The target was a histidine kinase from a Verrucomicrobiota bacterium.

Target sequence: MVRPGTLGQRILVVDDEPLVCDSVRRMLAQDGHQVETAGSGKAGLDLFGKAKFDLIILDYEMPGMNGDALAAAIKTLDPLQPIVMIAANPEALASSGNPLVGVDLVISKPFDFQELRAAVSRLVRQ

Starting minibinder sequence: SPEIRKTPEGRKVAKVAEEIAEFFLKNKEDKEARHEFLSKNAGKYVKMFSVEELKKMRQVLAEELGDPNMAQTILDYLLEEKRELEEAAQ

This is the structural model for those sequences.
């Protein structure tokens, strides 16, 4: 539970699986963060255009717009936006050529919430 | 896993996991229906089982679904539901 006097972060979660969005939102809210969710890359980009986020967590495997395309679009608009990507096979992504997908950290699926919490703490501190 | 089914408690866990998996497989293309199903039923499932029993459910879900990522997603949903219900009861 977040202690009094600790500022929560504003976090956007983009994943086409509503169970993941709901689970991650609930866990991060317990840590005191304000979380918005989007079920597609397009919806995520629309929310990014309307509000400022301290961190964006996005899933790579999404229909239509994959997470790398979303990350690239966001970084074009704000090169300093911290982004975590969640992917089923991050080794295959890294070996497919261009690690410059505009993400600051990659977490493999399946992930546990301790790993995600550590990534959030690492990237939102500052 | 066969080991979970050796006790009455483990058989209950496996039966619920199979029920969830059956619904998910029948509704493979309907993510909203699957979410609604868990949302409606998670409260009763988490009251039936300890955290350790819920964790054992993951193996059965992964086997039945053929999808370890979805099995973990379902477990995470149930664990968050259990945590919230326990906090509300304080």
């Amino acid at each position: 539970m977040v202690r009094p006097g600790t500022l929560g972060q504003r976090i956007l979660v983009v994943d086409d699986e509503p169970l993941v969005c709901d689970s991650v939102r609930r866990m991060l809210a317990q840590d005191g963060h304000q979380v918005e969710t989007a079920g597609s890359g397009k919806a995520g980009l629309d929310l990014f255009g309307k509000a400022k986020f301290d961190l964006i967590i996005l899933d790579y495997e999404m229909p239509g717009m994959n997470g790398d395309a979303l990350a690239a679009a966001i970084k074009t608009l704000d090169p300093l936006q911290p982004i975590v990507m969640i992917a089923a096979n991050p080794e295959a992504l890294a070996s497919s050529g261009n690690p410059l997908v505009g993400v600051d950290l990659v977490i493999s699926k399946p992930f546990d919430f301790q790993e995600l919490r550590a990534a959030v703490s690492r990237l939102v501190r500052q | 896993s066969p080991e979970i089914r050796k006790t009455p408690e483990g058989r209950k866990v496996a039966k619920v996991a199979e029920e969830i998996a059956e619904f998910f497989l029948k509704n493979k293309e309907d993510k909203e229906a699957r979410h609604e199903f868990l949302s409606k039923n998670a409260g009763k499932y988490v009251k039936m089982f300890s955290v350790e029993e819920l964790k054992k459910m993951r193996q059965v879900l992964a086997e039945e679904l053929g999808d370890p990522n979805m099995a973990q997603t379902i477990l995470d949903y149930l664990l968050e539901e259990k945590r919230e219900l326990e906090e509300a009861a304080q």

Every structure described here was predicted, and every judgement of binding was computed from those structures rather than measured.

The first variant carried the binder mutation Y77E and was predicted to bind far less favorably than the starting design. In helix 5 of the binder, Y77 had rested against the target's L19 and D22 and made a backbone hydrogen bond with its S23. Glutamate still reached L19 and formed a salt bridge with the target's R26, but it also placed a negative charge beside D22. Elsewhere, the binder's H35 lost its hydrogen bond to D22, and its D76 and E80 lost contact with the target's F113. The new salt bridge apparently could not make up for the missing ring and the charge repulsion. The starting design remained the running best.

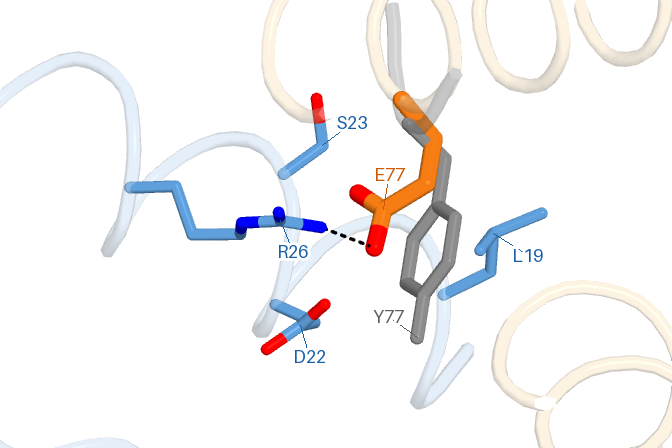
Y77E is shown with the old side chain in gray, the new one in orange, and target residues L19, D22, S23 and R26 in blue. Only one of the repeated predictions is pictured each time, with dashes for its possible hydrogen bonds; some don't hold up in repeat predictions, and the text doesn't count them.

For L38V, in binder helix 3, the predicted result was essentially unchanged binding. Valine, one carbon smaller than leucine, kept the contact with the target's L19. Other contacts shifted in both directions: the binder's F24 left L19 and its E80 left the target's M27 and F113, while the gains included a hydrogen bond from the binder's Y77 to the target's D22. Either aliphatic side chain seemed adequate here, and L38 was retained.

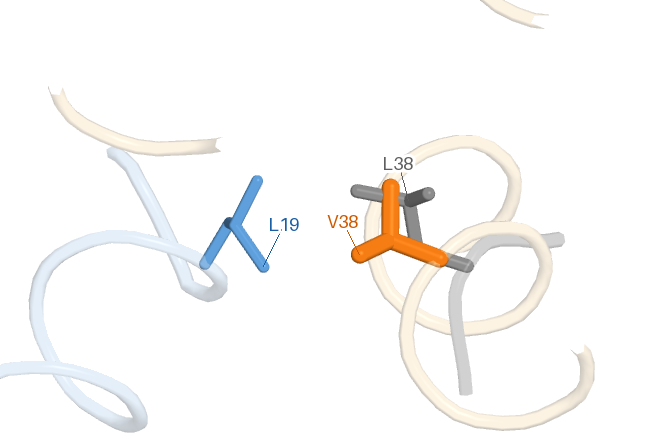
L38V is shown beside target residue L19.

Y77Q left the binder a much weaker partner in the prediction. Glutamine stayed against the target's L19 and hydrogen-bonded to its D22 and S23, without bringing a negative charge. Because this neutral replacement also fared badly, repulsion alone was unlikely to explain the Y77E result. The broad tyrosine ring probably supplied a fit that a slender polar side chain could not reproduce, even with hydrogen bonds.

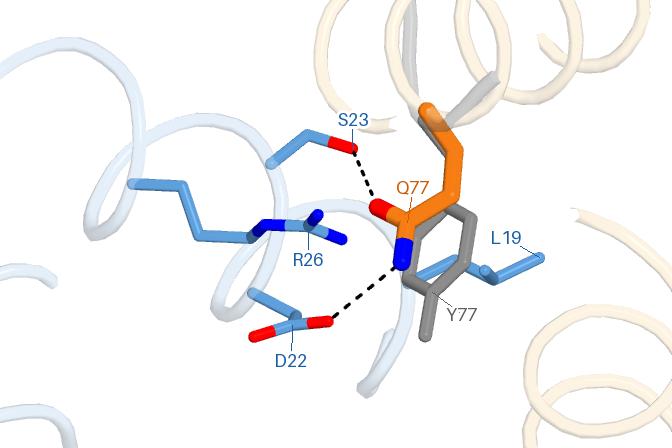
Y77Q is shown with target residues L19, D22, S23 and R26.

Computationally, the variant carrying K31Y bound far less favorably than the running best. In binder helix 3, K31 had formed a salt bridge with the target's D16 and lain against its P18. The variant could not be placed on the target with confidence, so its contacts could not be read. Tyrosine necessarily removed the positive charge, but whether its bulk did further harm remained uncertain.

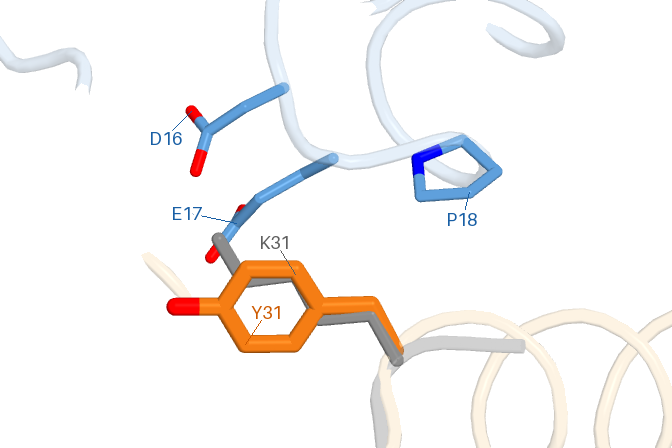
K31Y is shown with target residues D16, E17 and P18.

The computed verdict on K31A was poorer binding. Alanine preserved the contact with the target's P18 but could not pair with its D16. Lysine offers both a hydrocarbon stem and a charged tip, and this result suggested that a nonpolar contact alone was not enough beside the target's acidic loop.

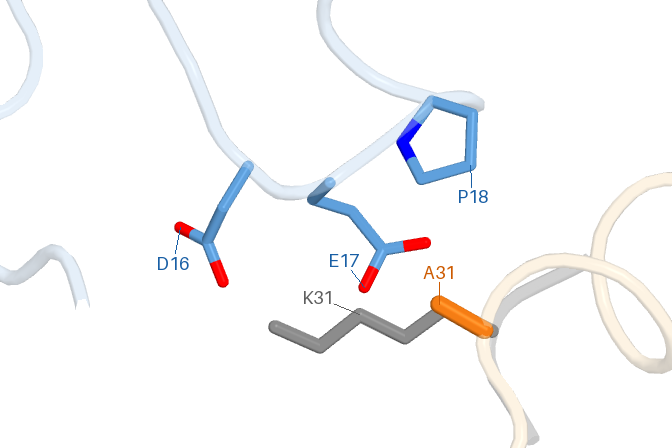
K31A is shown with target residues D16, E17 and P18.

E84Y, in helix 5, left the binder with weaker predicted binding. The original glutamate had formed a salt bridge with the target's R26, whereas tyrosine found no lasting partner. An aromatic ring can stack against arginine, but no such arrangement persisted here, and the lost charge pair was the likely cost.

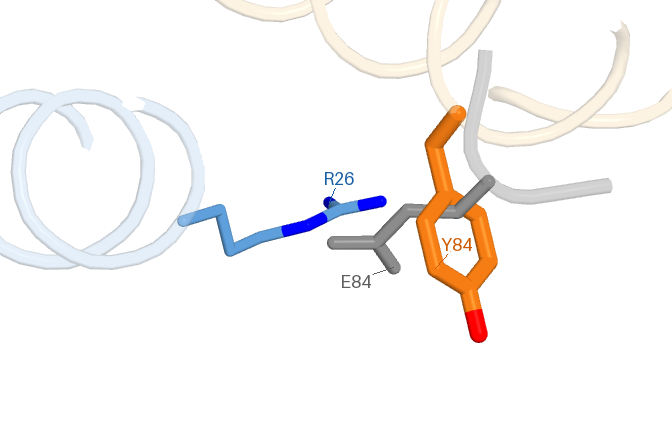
E84Y is shown beside target residue R26.

In the calculations, the variant carrying K31T bound less favorably than the running best, which was still the starting design. Threonine, like alanine, touched the target's P18 and gave up the salt bridge to its D16. A short side chain with a hydroxyl was apparently no substitute for the reach and positive charge of lysine.

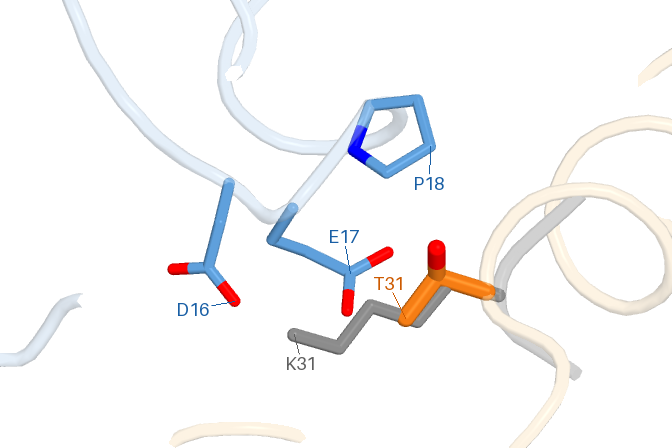
K31T is shown with target residues D16, E17 and P18.

For E80V, in binder helix 5, the predicted result was improved binding. Glutamate had lain against the target's M27 and F113, nonpolar neighbors that offer a carboxylate little in return for the water it sheds. Valine kept the F113 contact and also met the target's R26, and a compact hydrocarbon probably suited this surface better. The binder's Y77 gained a hydrogen bond to the target's D22, although the binder's R83 came near the like-charged R117 of the target. The E80V variant became the running best, and subsequent mutations were made on it.

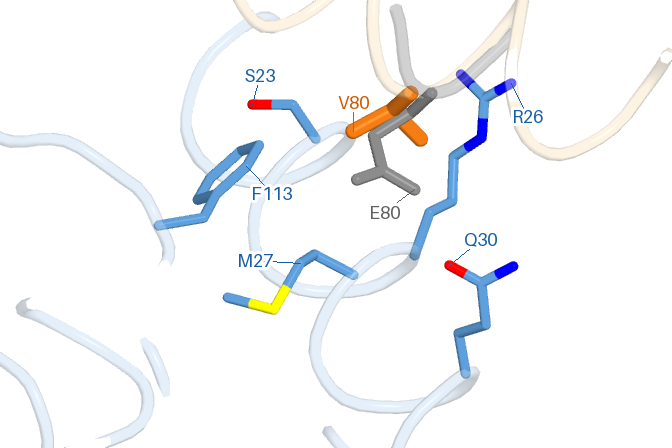
E80V is shown with target residues S23, R26, M27, Q30 and F113.

I4V left the binder an about equally good partner in the prediction. The position lay in binder helix 1, and neither isoleucine nor valine made sustained contact with the target. The outcome was consistent with a conservative change outside the interface, and the mutation was not carried forward.

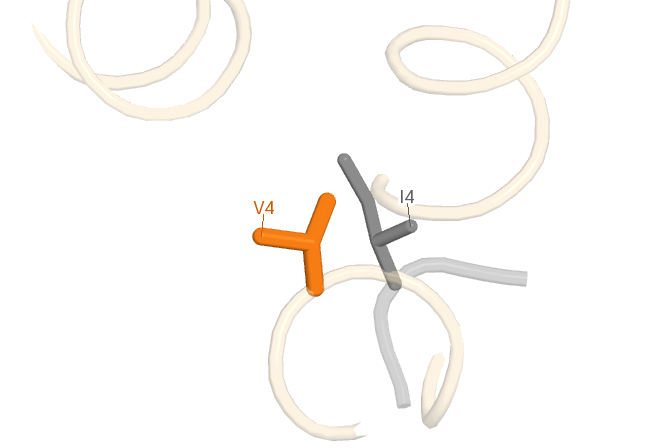
I4V is shown with no target residue close enough to be drawn.

Computationally, the variant carrying E87A bound comparably to the running best. In that design, E87 of binder helix 5 had hydrogen-bonded to the target's Q30. Alanine made no lasting contact, and the binder's M70 also parted from the target's E17. Neither interaction appeared to contribute much, perhaps because water can readily satisfy the polar groups involved. E87 was kept.

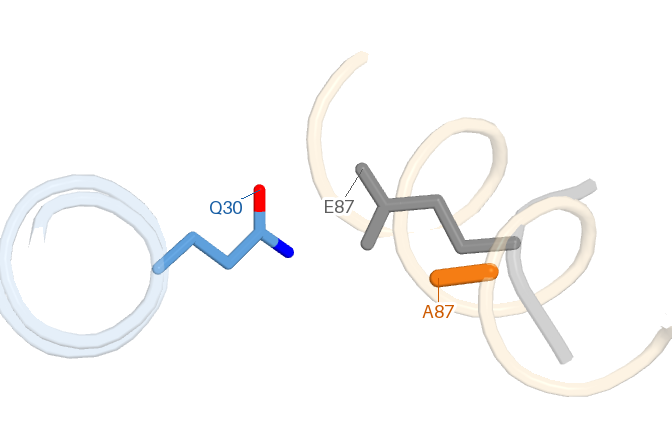
E87A is shown beside target residue Q30.

The computed verdict on V80G was poorer binding. Where valine had sat against the target's R26 and F113, glycine only grazed R26. The binder's Y77 also exchanged its hydrogen bond to the target's D22 for backbone hydrogen bonds with the target's S23 and R26. The result suggested that valine's nonpolar surface was useful in itself, although glycine's tendency to loosen a helix may also have contributed.

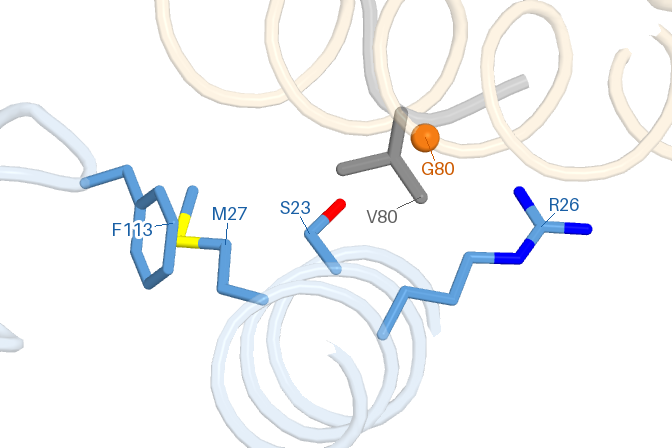
V80G is shown with target residues S23, R26, M27 and F113.

R34H, in helix 3, left the binder's predicted binding about as good as before. Arginine had formed a salt bridge with the target's E17, while histidine merely brushed the target's L19. E17 lost its contact with the binder's M70 and gained one with the binder's K31, which may have offered some compensation. This salt bridge seemed more dispensable than its neighbor at the target's D16, but the mutation brought no advantage and R34 stayed.

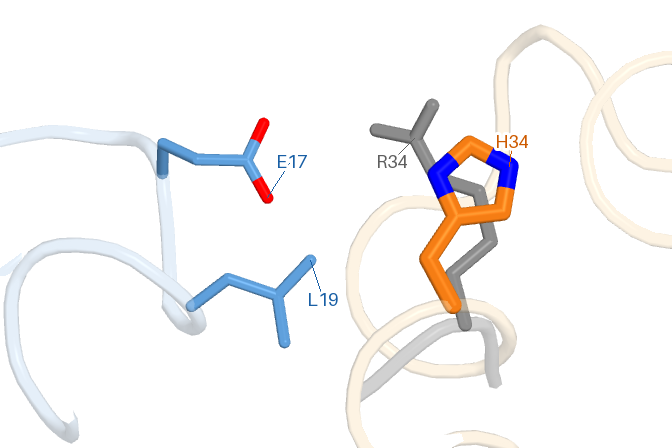
R34H is shown with target residues E17 and L19.

In the calculations, the variant carrying E87L bound much like the running best. Leucine gave up the hydrogen bond to the target's Q30 and settled against nothing in its place. Together with E87A, this implied that binder position 87 added little to recognition, and the mutation was not adopted.

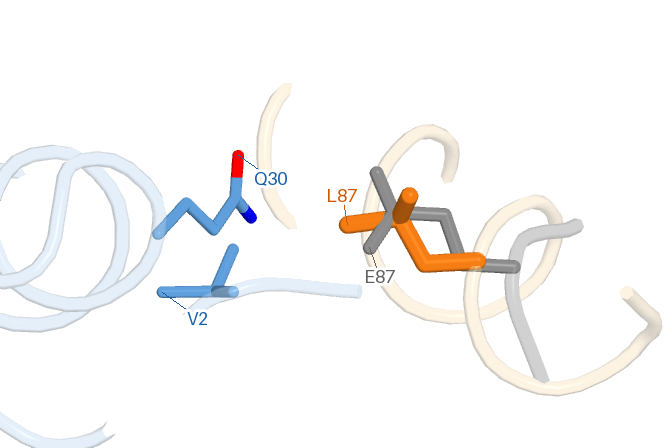
E87L is shown with target residues V2 and Q30.

For V80Y, the predicted result was much poorer binding. Tyrosine kept valine's contact with the target's F113 and reached its M27 and Q30, but no longer lay against its R26. The binder's Y77 also lost its hydrogen bond to the target's D22. These contacts did not fully explain so large a decline. One possibility was that the ring was too bulky to let helix 5 seat well, which would fit valine's advantage over both a much larger and a much smaller residue.

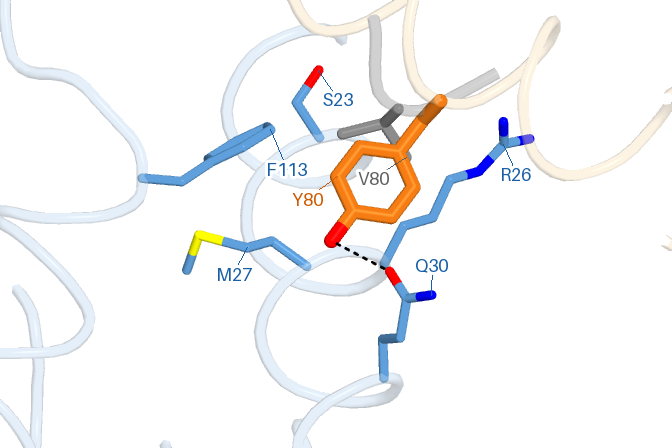
V80Y is shown with target residues S23, R26, M27, Q30 and F113.

E84R left the binder a far weaker partner in the prediction. The salt bridge to the target's R26 gave way to a close approach between positive charges. Removing the attraction with tyrosine had been harmful in the starting design, and reversing the charge here cost more, as would be expected if binder position 84 acted mainly through charge complementarity.

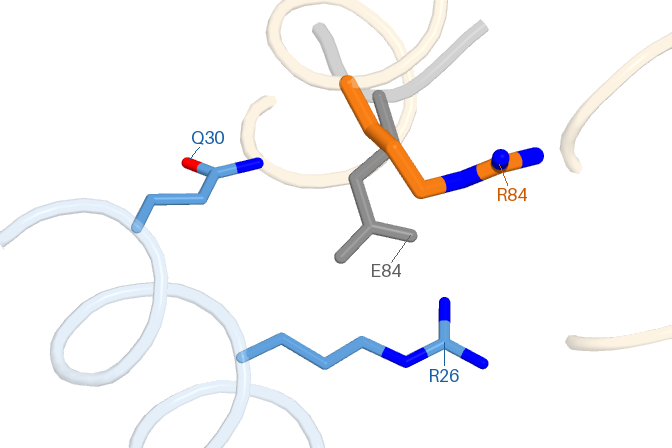
E84R is shown with target residues R26 and Q30.

Computationally, the variant carrying Y77R bound less favorably than the running best. Arginine maintained contact with the target's L19 and replaced tyrosine's hydrogen bond to the target's D22 with a salt bridge, but it also approached the target's positively charged R26. This mirrored Y77E: with an acid and a base both nearby, either charge met an attraction and a repulsion together. Since neutral glutamine had also lost ground, the site seemed to prefer tyrosine's combination of an uncharged ring and a hydroxyl.

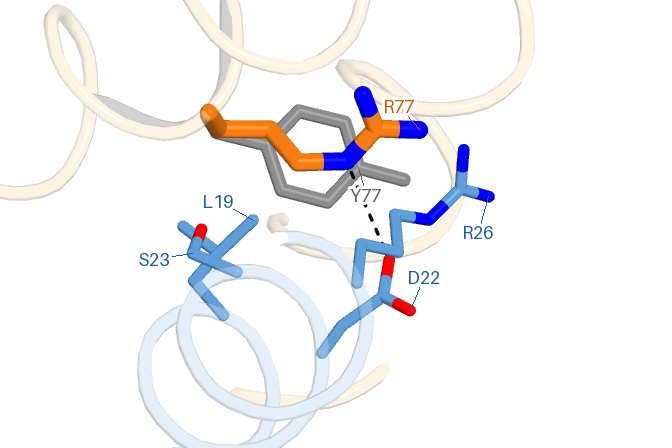
Y77R is shown with target residues L19, D22, S23 and R26.

The computed verdict on D76N, in binder helix 5, was improved binding. Aspartate had simply lain against the target's F113. Asparagine preserved that contact and added a hydrogen bond to the backbone of F111, in a target loop. The two side chains are similar in size, but the amide can donate a hydrogen bond, and losing the negative charge may also have helped near the target's D112. Elsewhere, the binder's Q72 met F111, its Y77 settled against the target's S23, and its R83 formed a salt bridge with the target's D31, while its M70 left the target's E17. The benefit may therefore have been spread along the helix. This variant became the running best.

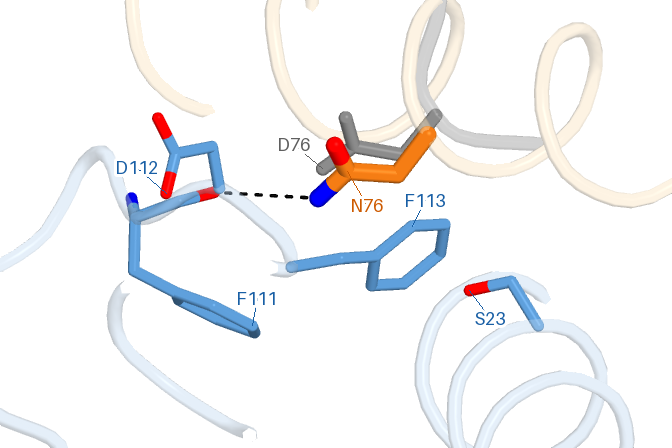
D76N is shown with target residues S23, F111, D112 and F113.

The best design overall combined E80V and D76N. It was predicted to bind far better than the starting design, and its interface was modelled with confidence.

Final sequence: SPEIRKTPEGRKVAKVAEEIAEFFLKNKEDKEARHEFLSKNAGKYVKMFSVEELKKMRQVLAEELGDPNMAQTILNYLLVEKRELEEAAQ

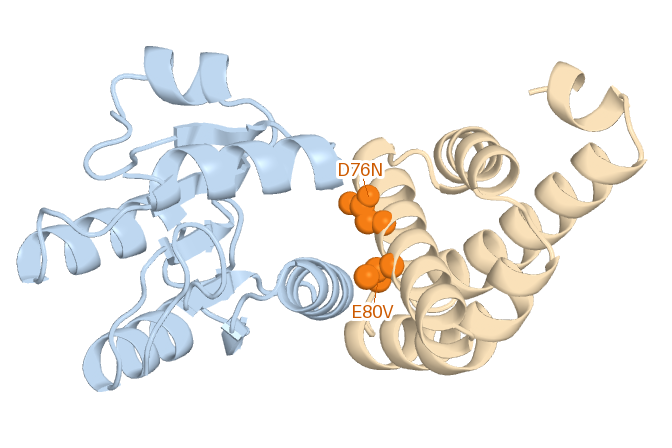
The final complex is shown with the target in pale blue, the binder in pale orange, and the side chains changed by D76N and E80V as orange spheres.

The predictions favored a binder that used helices 3 and 5 to cover the target's nonpolar residues and pair with the charges around them. The target's L19 was surrounded by the binder's F24, H35, L38, T73 and Y77. Within that group, position 77 did best with tyrosine, while position 38 accepted leucine or valine. Beside the target's F113, the preference was for a compact hydrophobic side chain at binder position 80 and a neutral amide at position 76, able to bond to the backbone of the target's F111.

Among the charged binder positions, the predictions favored lysine at 31, facing the target's D16, and glutamate at 84, facing its R26. Binder positions 4, 34 and 87 tolerated the replacements tried. Other contacts, including those of the binder's H35, E81 and R83 with the target's D22, R26 and D31 respectively, appeared in the final model but were never tested by mutation. The changes to avoid in the binder, on this computed evidence, were removing the positive charge at 31, removing or reversing the negative charge at 84, trading the ring at 77 for a flexible polar or charged side chain, and filling position 80 with an acid, glycine or a bulky aromatic residue.